# Swaps in a nanobody against a Micromonospora nucleotidyl transferase domain

The starting design is a 112-residue nanobody (VHH) that lies across a helix and a neighboring strand of its target, a polymerase nucleotidyl transferase domain-containing protein from Micromonospora sp. TSRI0369. Every structure and outcome here comes from computational prediction, and none has been confirmed by experiment.

Target sequence: MTISGMKRQRAALLVEQFLERLDQLQDEWPLRLVTEVCVFGSFARGAPEPADVDLDIEFDGTDWQFASERAQALSAGRDPHGDLRRPLVGRTRGCQLVYNMRARADFDLTLL

Starting design: EVQLVESGGGLVQAGGSLRLSCVASGIGANLDSMAWYRQPPGNERDWVATILPRVTVYADSVKGRFTVSRDNAKNTLYLQMNSLEPEDTATYYCWDRRKNIWGQGTLVTVSS

Backbone model:
């Protein structure tokens, strides 16, 4: 059985569902920390059957409450970004979330 | 009722820049949750970017080249397009996500 991607129409629906959740919750912690999102990968490049919807969540990681919750999650062996992931995608399959990918790249370039 | 009118499209050479405008009018018009879509000739409409009250979301194919902004005093949404490529040729639409209202579109043609 060859594992293929999803239809582009379904991928577009996943993006819209993500945006609706973000729109509804963006004034509440922790989603109020999110400053930008970039959709990348095969869907963003126009693939007719993307494997996943890839999302880079740029957020303010310097928030004291988030840093505390992240440390507690790591100590307990839990996802350090779970507080962001759960409200954004819930139990929906097909979304790959990465965090602060652009900010980390910019930071590395500045240090070099 | 709310109406959206796009403008600023035209013919531009590859590598050039263009700024599109989307003016919202009518009772209840606002720019809190807006999107840009584009439809290349002979193809389906494709998502470009979404702007929410606190967050902007871009398709990676336009990230760094396109910028969405708004001027609430003028009820105008902008799409600044830099480093244009022939693949950016399309009719560009603005969309009020919350009201499900589309503009009529403005054509952008990027020549080699």
């Amino acid at each position: 059985m060859t594992i293929s991607g999803m239809k582009r129409q379904r991928a577009a629906l996943l993006v819209e569902q993500f945006l609706e959740r973000l729109d509804q919750l963006q004034d509440e912690w922790p989603l109020r920390l999110v400053t930008e999102v970039c959709v990348f990968g095969s869907f963003a490049r126009g693939a007719p059957e993307p494997a996943d919807v890839d999302l880079d969540i740029e957020f303010d990681g310097t928030d004291w409450q988030f840093a505390s919750e992240r440390a507690q999650a790591l100590s307990a062996g839990r996802d350090p970004h779970g507080d962001l992931r759960r409200p954004l995608v819930g139990r929906t399959r097909g979304c790959q979330l990465v965090y602060n990918m652009r900010a980390r790249a910019d930071f590395d370039l500045t240090l070099l | 009722e709310v109406q959206l009118v796009e403008s600023g499209g035209g013919l531009v050479q590859a590598g050039g820049s263009l700024r599109l405008s989307c003016v919202a009018s009518g009772i209840g018009a606002n720019l809190d949750s807006m999107a840009w879509y584009r439809q290349p000739p002979g193809n389906e409409r494709d998502w470009v970017a979404t702007i929410l009250p606190r967050v902007t979301v871009y398709a990676d194919s336009v990230k760094g080249r396109f910028t969405v902004s708004r001027d609430n005093a003028k009820n105008t949404l902008y799409l600044q397009m830099n480093s244009l490529e022939p693949e950016d040729t399309a009719t560009y639409y603005c969309w009020d996500r919350r009201k499900n209202i589309w503009g009529q579109g403005t054509l952008v043609t990027v020549s080699s």

Numbering runs sequentially along each chain and follows no antibody scheme. In CDR2, binder T56 and Y58, followed by framework D60, form backbone hydrogen bonds with the target strand at V37 and V39. Binder T50, L52, V55 and V57 meet a nonpolar patch made of target L19, L22, V34 and V37, while P53 and R54 sit by target Q26. From CDR3, R97 and R98 face the acidic side of the target helix, formed by E16, E20 and D23.

Each variant is built on, and compared with, the best design so far, called the incumbent.

## A59T

A59T is computed to be favorable. The CDR2 alanine only grazes target V39, and threonine lightly brushes both V39 and A44. Elsewhere, binder W47 gains contact with target L19. A slightly larger side chain may fit this edge of the interface more snugly, although such faint contacts explain little. A59T is carried forward.

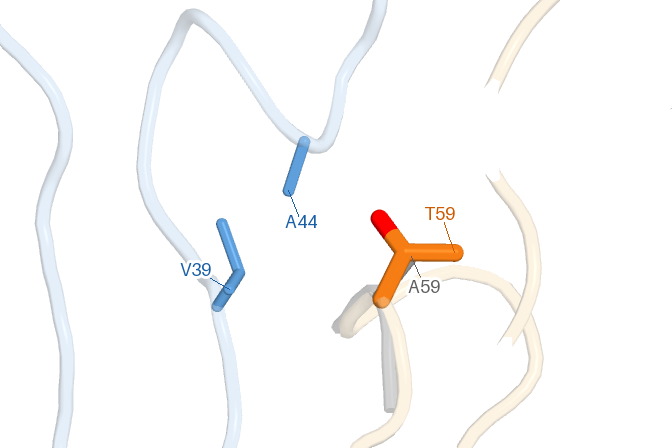
A59T beside target V39 and A44, with the old side chain in gray, the new one in orange and target residues in blue. The close-ups each come from a single predicted structure, whose polar contacts are dashed; the description keeps to bonds found in a majority of the models.

## Y58R

Y58R makes no appreciable difference to the prediction. Both residues keep this CDR2 position's backbone hydrogen bonds with target V37 and V39. Arginine adds a salt bridge to target E36 but comes near the like charge of target R102, and binder K63 loses its contacts with both. The variant seems to trade one salt bridge for another, and the incumbent stands.

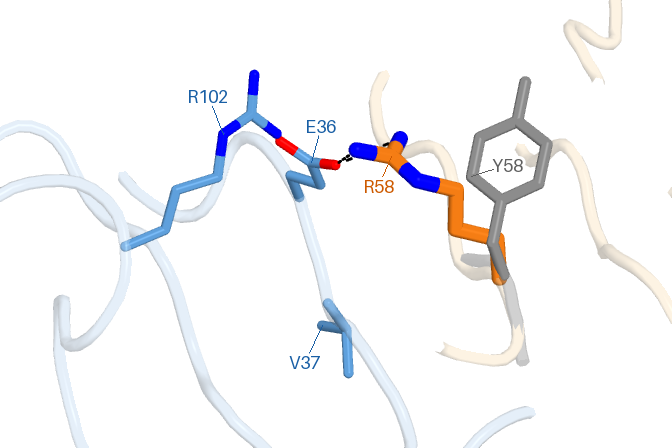
Y58R with target E36, V37 and R102.

## R97V

R97V is computed to be strongly unfavorable. In the incumbent, this CDR3 arginine forms salt bridges with target E16, E20 and D23 and rests against L19. With valine, the model cannot place the binder reliably, so there are no new contacts to read. A short, nonpolar side chain is probably a poor partner for such an acidic surface.

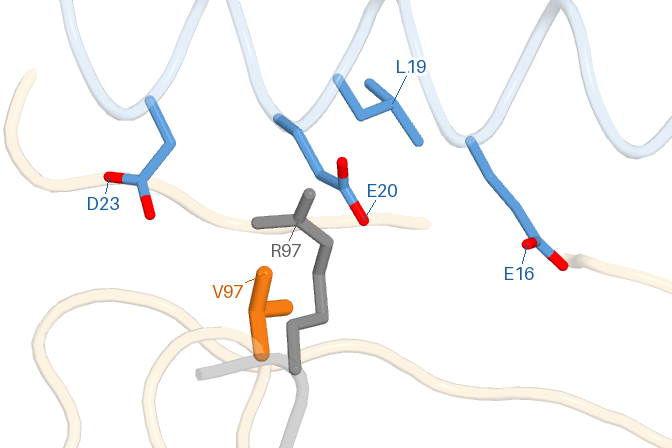
R97V with target E16, L19, E20 and D23.

## R97H

With R97H, the predicted outcome is essentially unchanged. Histidine lies against target E20 but gives up the arginine's salt bridges and its contact with L19, and binder W95 loses touch with target E16. The contacts do not explain why this costs so little. The salt bridges appear dispensable when another polar side chain takes the place. The incumbent keeps R97.

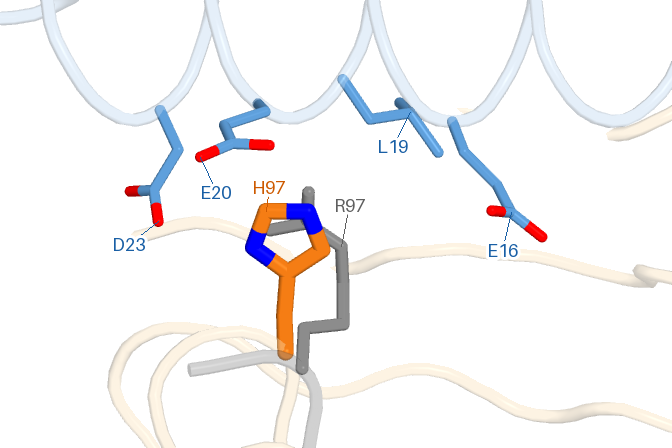
R97H shown against target E16, L19, E20 and D23.

## Y58H

Y58H is computed to be neutral. Histidine retains the backbone pairing with target V37 and V39, adds a hydrogen bond to E36, and touches E36 and C38. Since tyrosine, arginine and histidine fare alike, this position probably contributes mainly through its backbone. Y58 stays.

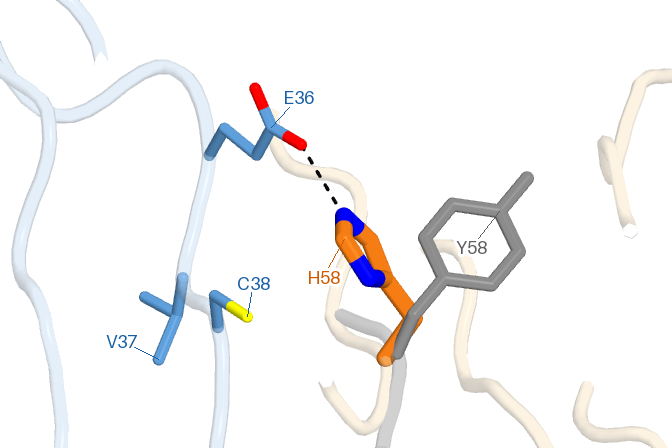
Y58H alongside target E36, V37 and C38.

## V55L

The prediction for V55L is about level with the incumbent. In that design the CDR2 valine contacts target V34, T35 and E36, whereas leucine keeps V34 and reaches L22 in place of the other two. Binder R54 gains contact with target R32, and binder K63 loses contact with target R102. Either aliphatic residue seems to suit this spot between helix and strand, and the swap is not kept.

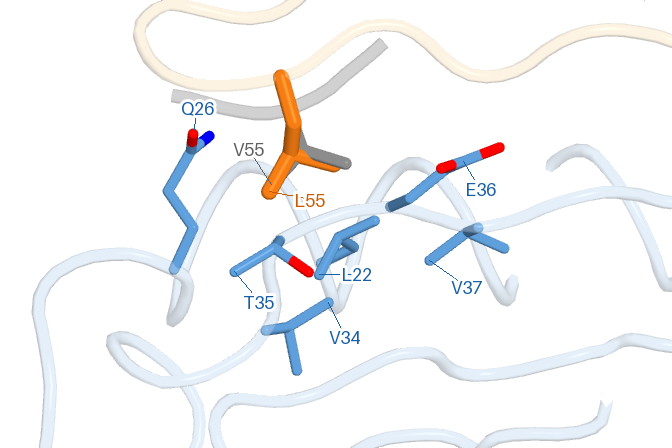
V55L among target L22, Q26, V34, T35, E36 and V37.

## L52S

L52S is computed to be highly unfavorable. The CDR2 leucine nestles against L22 and D23 on the target helix, and the serine variant yields no dependable model of the complex. Serine is both small and polar, so it plausibly lacks the shape and nonpolar surface that seat the loop here.

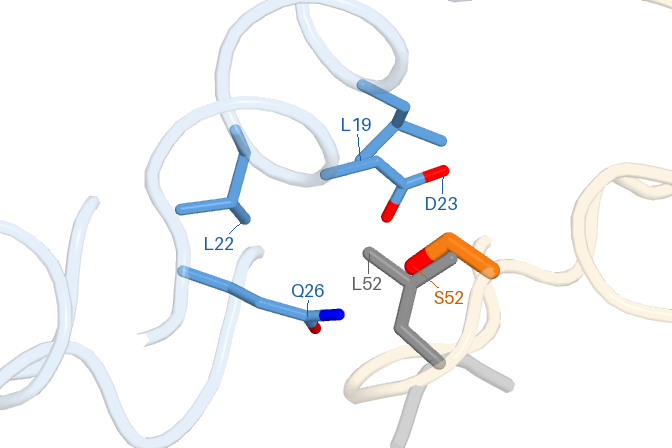
L52S with target L19, L22, D23 and Q26.

## R97W

R97W proves very unfavorable in the computation. Tryptophan replaces the arginine that pairs with target E16, E20 and D23, and the binder's placement becomes uncertain. Lost charge is unlikely to be the whole reason, given that histidine is tolerated. A bulky, largely nonpolar ring may simply fit badly among these carboxylates.

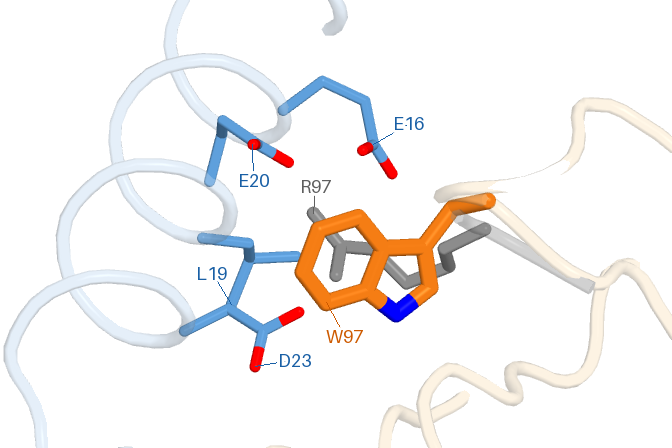
R97W laid onto the earlier design's pose, with target E16, L19, E20 and D23.

## V57W

For V57W, the computed effect is severely unfavorable. The CDR2 valine points toward target L19 and V37, and its neighbors on both sides are hydrogen-bonded to the target strand. No trustworthy arrangement emerges with tryptophan. The likely cause is crowding, since a backbone held this close to the target leaves little room for a large ring.

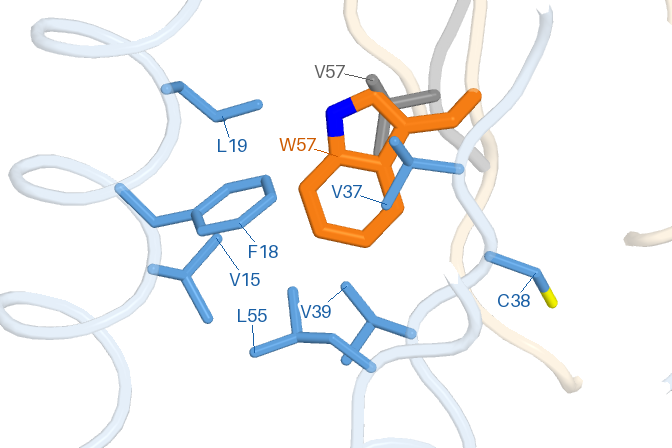
V57W laid onto the earlier design's pose, with target V15, F18, L19, V37, C38, V39 and L55.

## R54Y

R54Y is also computed to be strongly unfavorable. In the incumbent, this CDR2 arginine lies against target Q26, bonds to it through its own backbone, and hydrogen-bonds to the backbone of target R32. The tyrosine variant cannot be positioned with confidence. A stiff aromatic side chain may be unable to follow the target loop as a long, flexible hydrogen-bond donor does.

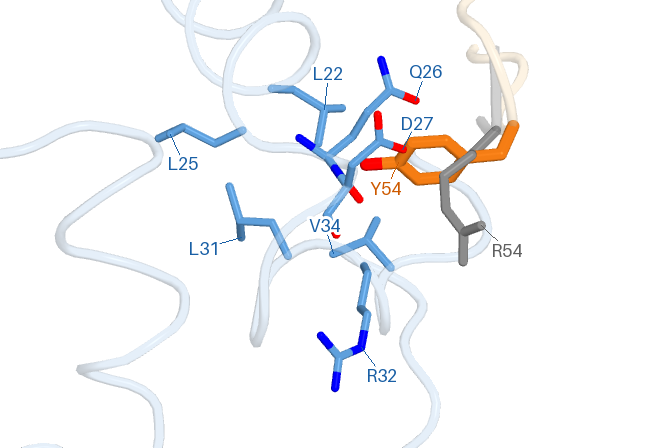
R54Y laid onto the earlier design's pose, with target L22, L25, Q26, D27, L31, R32 and V34.

## L52I

L52I comes out as heavily unfavorable in the prediction. Isoleucine touches target L22 and D23 just as leucine does, so the local contacts do not explain the loss. Elsewhere, binder V55 gains target V37, but binder W47 loses target L19, D60 loses target C38, and K63 loses its salt bridge to target E36. Branching closer to the backbone may alter how the whole binder sits, which would mean that hydrophobicity alone is not enough.

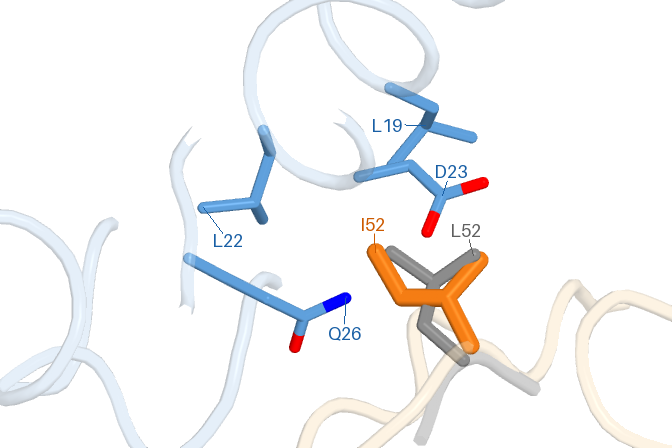
L52I next to target L19, L22, D23 and Q26.

## L52A

L52A is computed to be unfavorable by a wide margin. Alanine removes most of the side chain that meets target L22 and D23, and the model finds no convincing placement for the binder. Alongside serine and isoleucine, this suggests that the site needs both leucine's length and its shape.

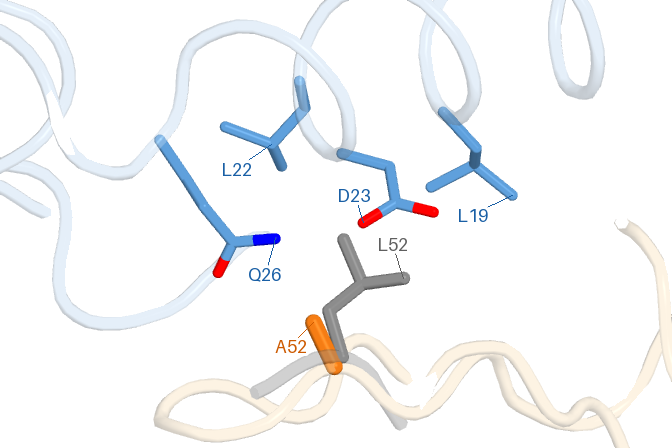
L52A laid onto the earlier design's pose, with target L19, L22, D23 and Q26.

## R98D

The computed result of R98D is sharply unfavorable. The CDR3 arginine forms a salt bridge with target D23, and with aspartate the modelled complex is too uncertain to interpret. Reversing the charge presumably turns attraction into repulsion, although this variant cannot separate the lost salt bridge from the added acid.

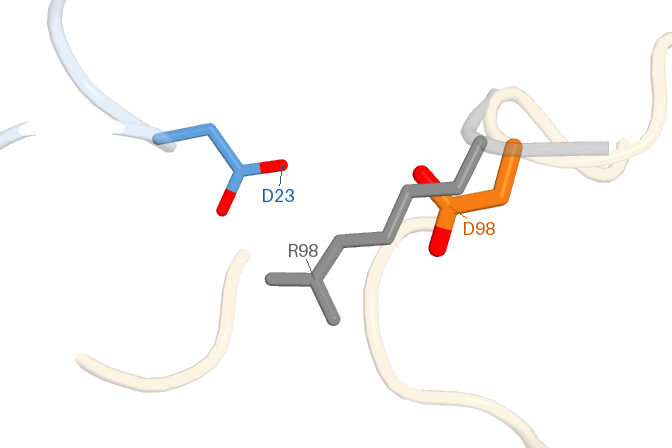
R98D with target D23.

## P53R

P53R is computed to be strongly favorable. The CDR2 proline only rests against target Q26. Arginine keeps that contact and adds a backbone hydrogen bond to Q26 and a salt bridge with target D27. Binder R54 also gains contact with target R32, and binder Y58 with target E36.

The gain comes even though binder D46 loses its salt bridge to target R8, W47 loses target L19, and W95 loses target E16. Arginine probably helps by matching the nearby negative charge, and it also supplies the backbone NH that proline lacks. The incumbent becomes A59T + P53R.

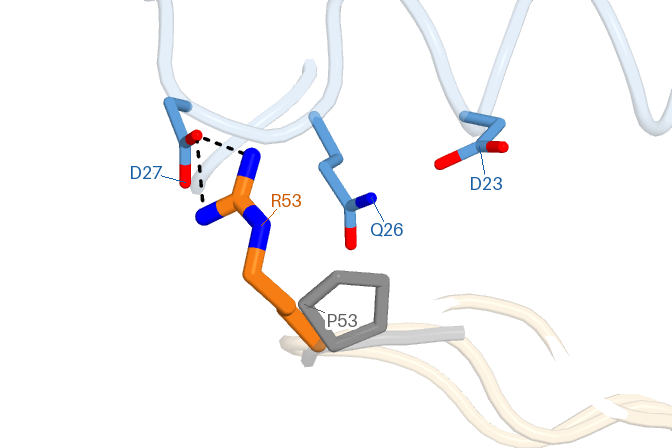
P53R with target D23, Q26 and D27.

## L52A on the A59T + P53R background

On this background too, L52A is computed to be very unfavorable. Where leucine sits firmly against target L22 and D23, alanine only skims L19 and D23, and the binder shifts. Binder R53 gains contact with target D23 and a hydrogen bond to its backbone, and binder V57 reaches target V39. However, binder S33 loses its hydrogen bond to target D23, and R53 and R54 lose their backbone bonds to target Q26. The leucine seems to hold the loop where those polar contacts can form.

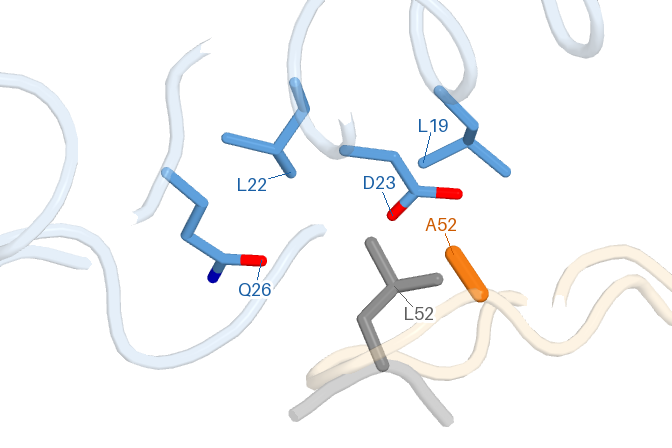
L52A near target L19, L22, D23 and Q26.

## T59F

T59F has a large unfavorable effect in the prediction. In the incumbent, threonine makes only glancing contact with target C38, V39 and A44, whereas phenylalanine presses against V39, F43 and A44. The fuller contact does not account for the loss. One possibility is that this edge accommodates a small side chain, while a ring strains the adjoining strand pairing. T59 is retained.

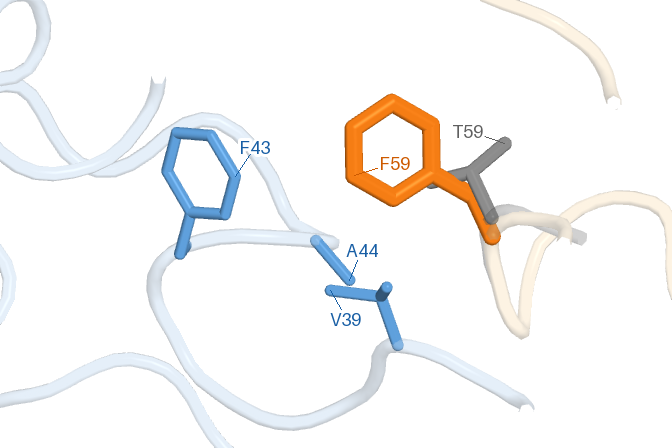
T59F with target V39, F43 and A44.

## V57A

V57A is computed to be favorable. Valine touches target L19 and V37, and alanine keeps only V37, but binder W47 regains target L19 and binder W95 regains target E16. A smaller side chain may let the surrounding residues settle closer to the helix, which agrees with the crowding inferred for tryptophan. The incumbent is now A59T + P53R + V57A.

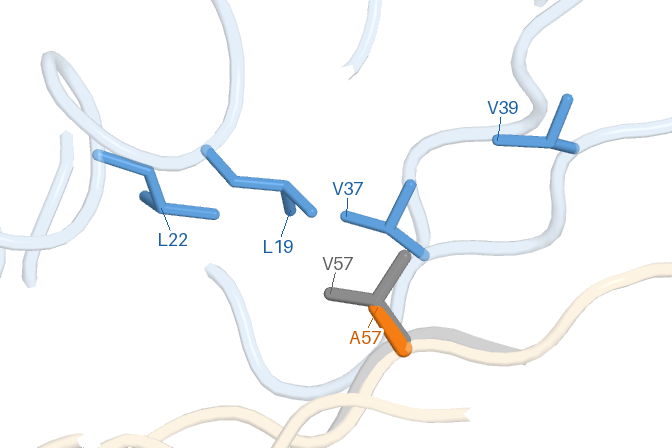
V57A among target L19, L22, V37 and V39.

## T50I

The computed effect of T50I is unfavorable. Threonine and isoleucine both contact target L19 from CDR2, but the variant loses the hydrogen bond from binder Y37 to target E16, along with the contacts of binder W95 with target E16 and binder K63 with target E36. The extra bulk may hold the binder slightly off the helix, or the threonine hydroxyl may matter. T50 stays.

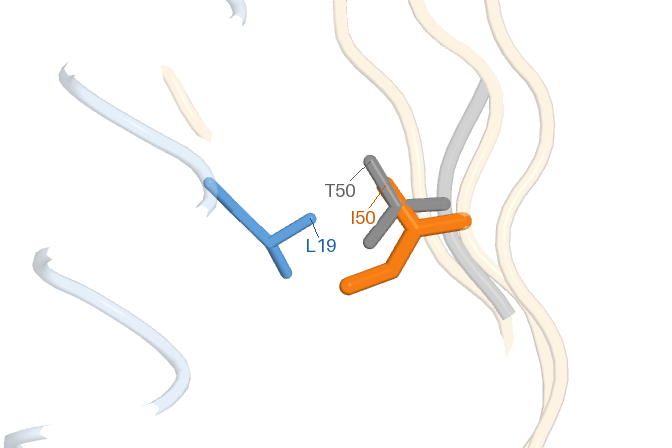
T50I beside target L19.

## R97V on the A59T + P53R + V57A background

Here R97V is again computed to be strongly unfavorable. The arginine's salt bridges with target E16, E20 and D23 disappear, and the binder adopts a different pose, with valine against target A12. The swaps gathered in CDR2 do not make up for a nonpolar residue facing the acidic patch, and the incumbent stands.

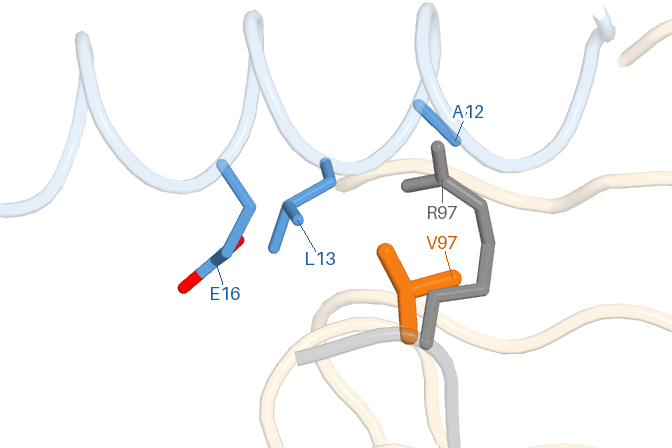
R97V with the old binder laid onto the new pose, showing target A12, L13 and E16.

## The resulting design

The best design overall is A59T + P53R + V57A. It is computed to be far more favorable than the start, and its interface is predicted with confidence.

Final design: EVQLVESGGGLVQAGGSLRLSCVASGIGANLDSMAWYRQPPGNERDWVATILRRVTAYTDSVKGRFTVSRDNAKNTLYLQMNSLEPEDTATYYCWDRRKNIWGQGTLVTVSS

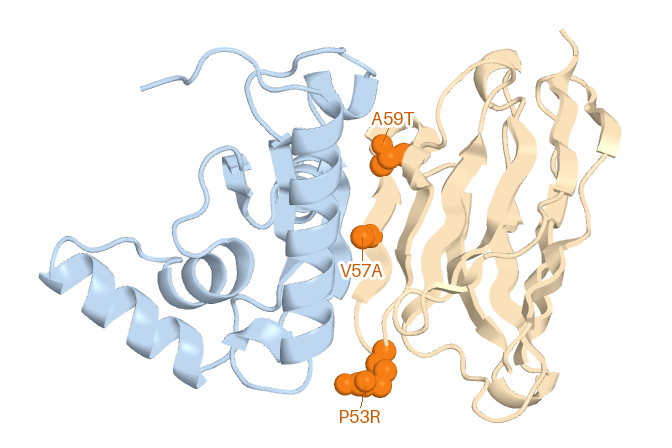
The whole final complex, with the target in pale blue, the binder in pale orange and the side chains that differ from the start as orange spheres.

## What the target wants from a binder

The predictions favor a binder that pairs with the target strand from T35 to V39 while fitting closely against the helix. Binder T56, Y58 and D60 carry the backbone pairing, and position 58 accepts tyrosine, histidine or arginine about equally.

Around the nonpolar patch, fit appears to matter more than bulk. The predictions favor leucine at binder position 52 against target L22 and D23, with even isoleucine faring far worse. They accept valine or leucine at 55, and prefer alanine at 57 and threonine at 50 and 59. Large aromatic residues at 57 or 59 are best avoided.

Along the acidic helix and the loop after it, the predictions favor polar, mostly basic side chains: arginine at binder position 53 for target Q26 and D27, arginine at 54 for target Q26 and R32, arginine or histidine at 97 near target E20, and arginine at 98 for target D23. They weigh heavily against tyrosine at 54, valine or tryptophan at 97, and aspartate at 98.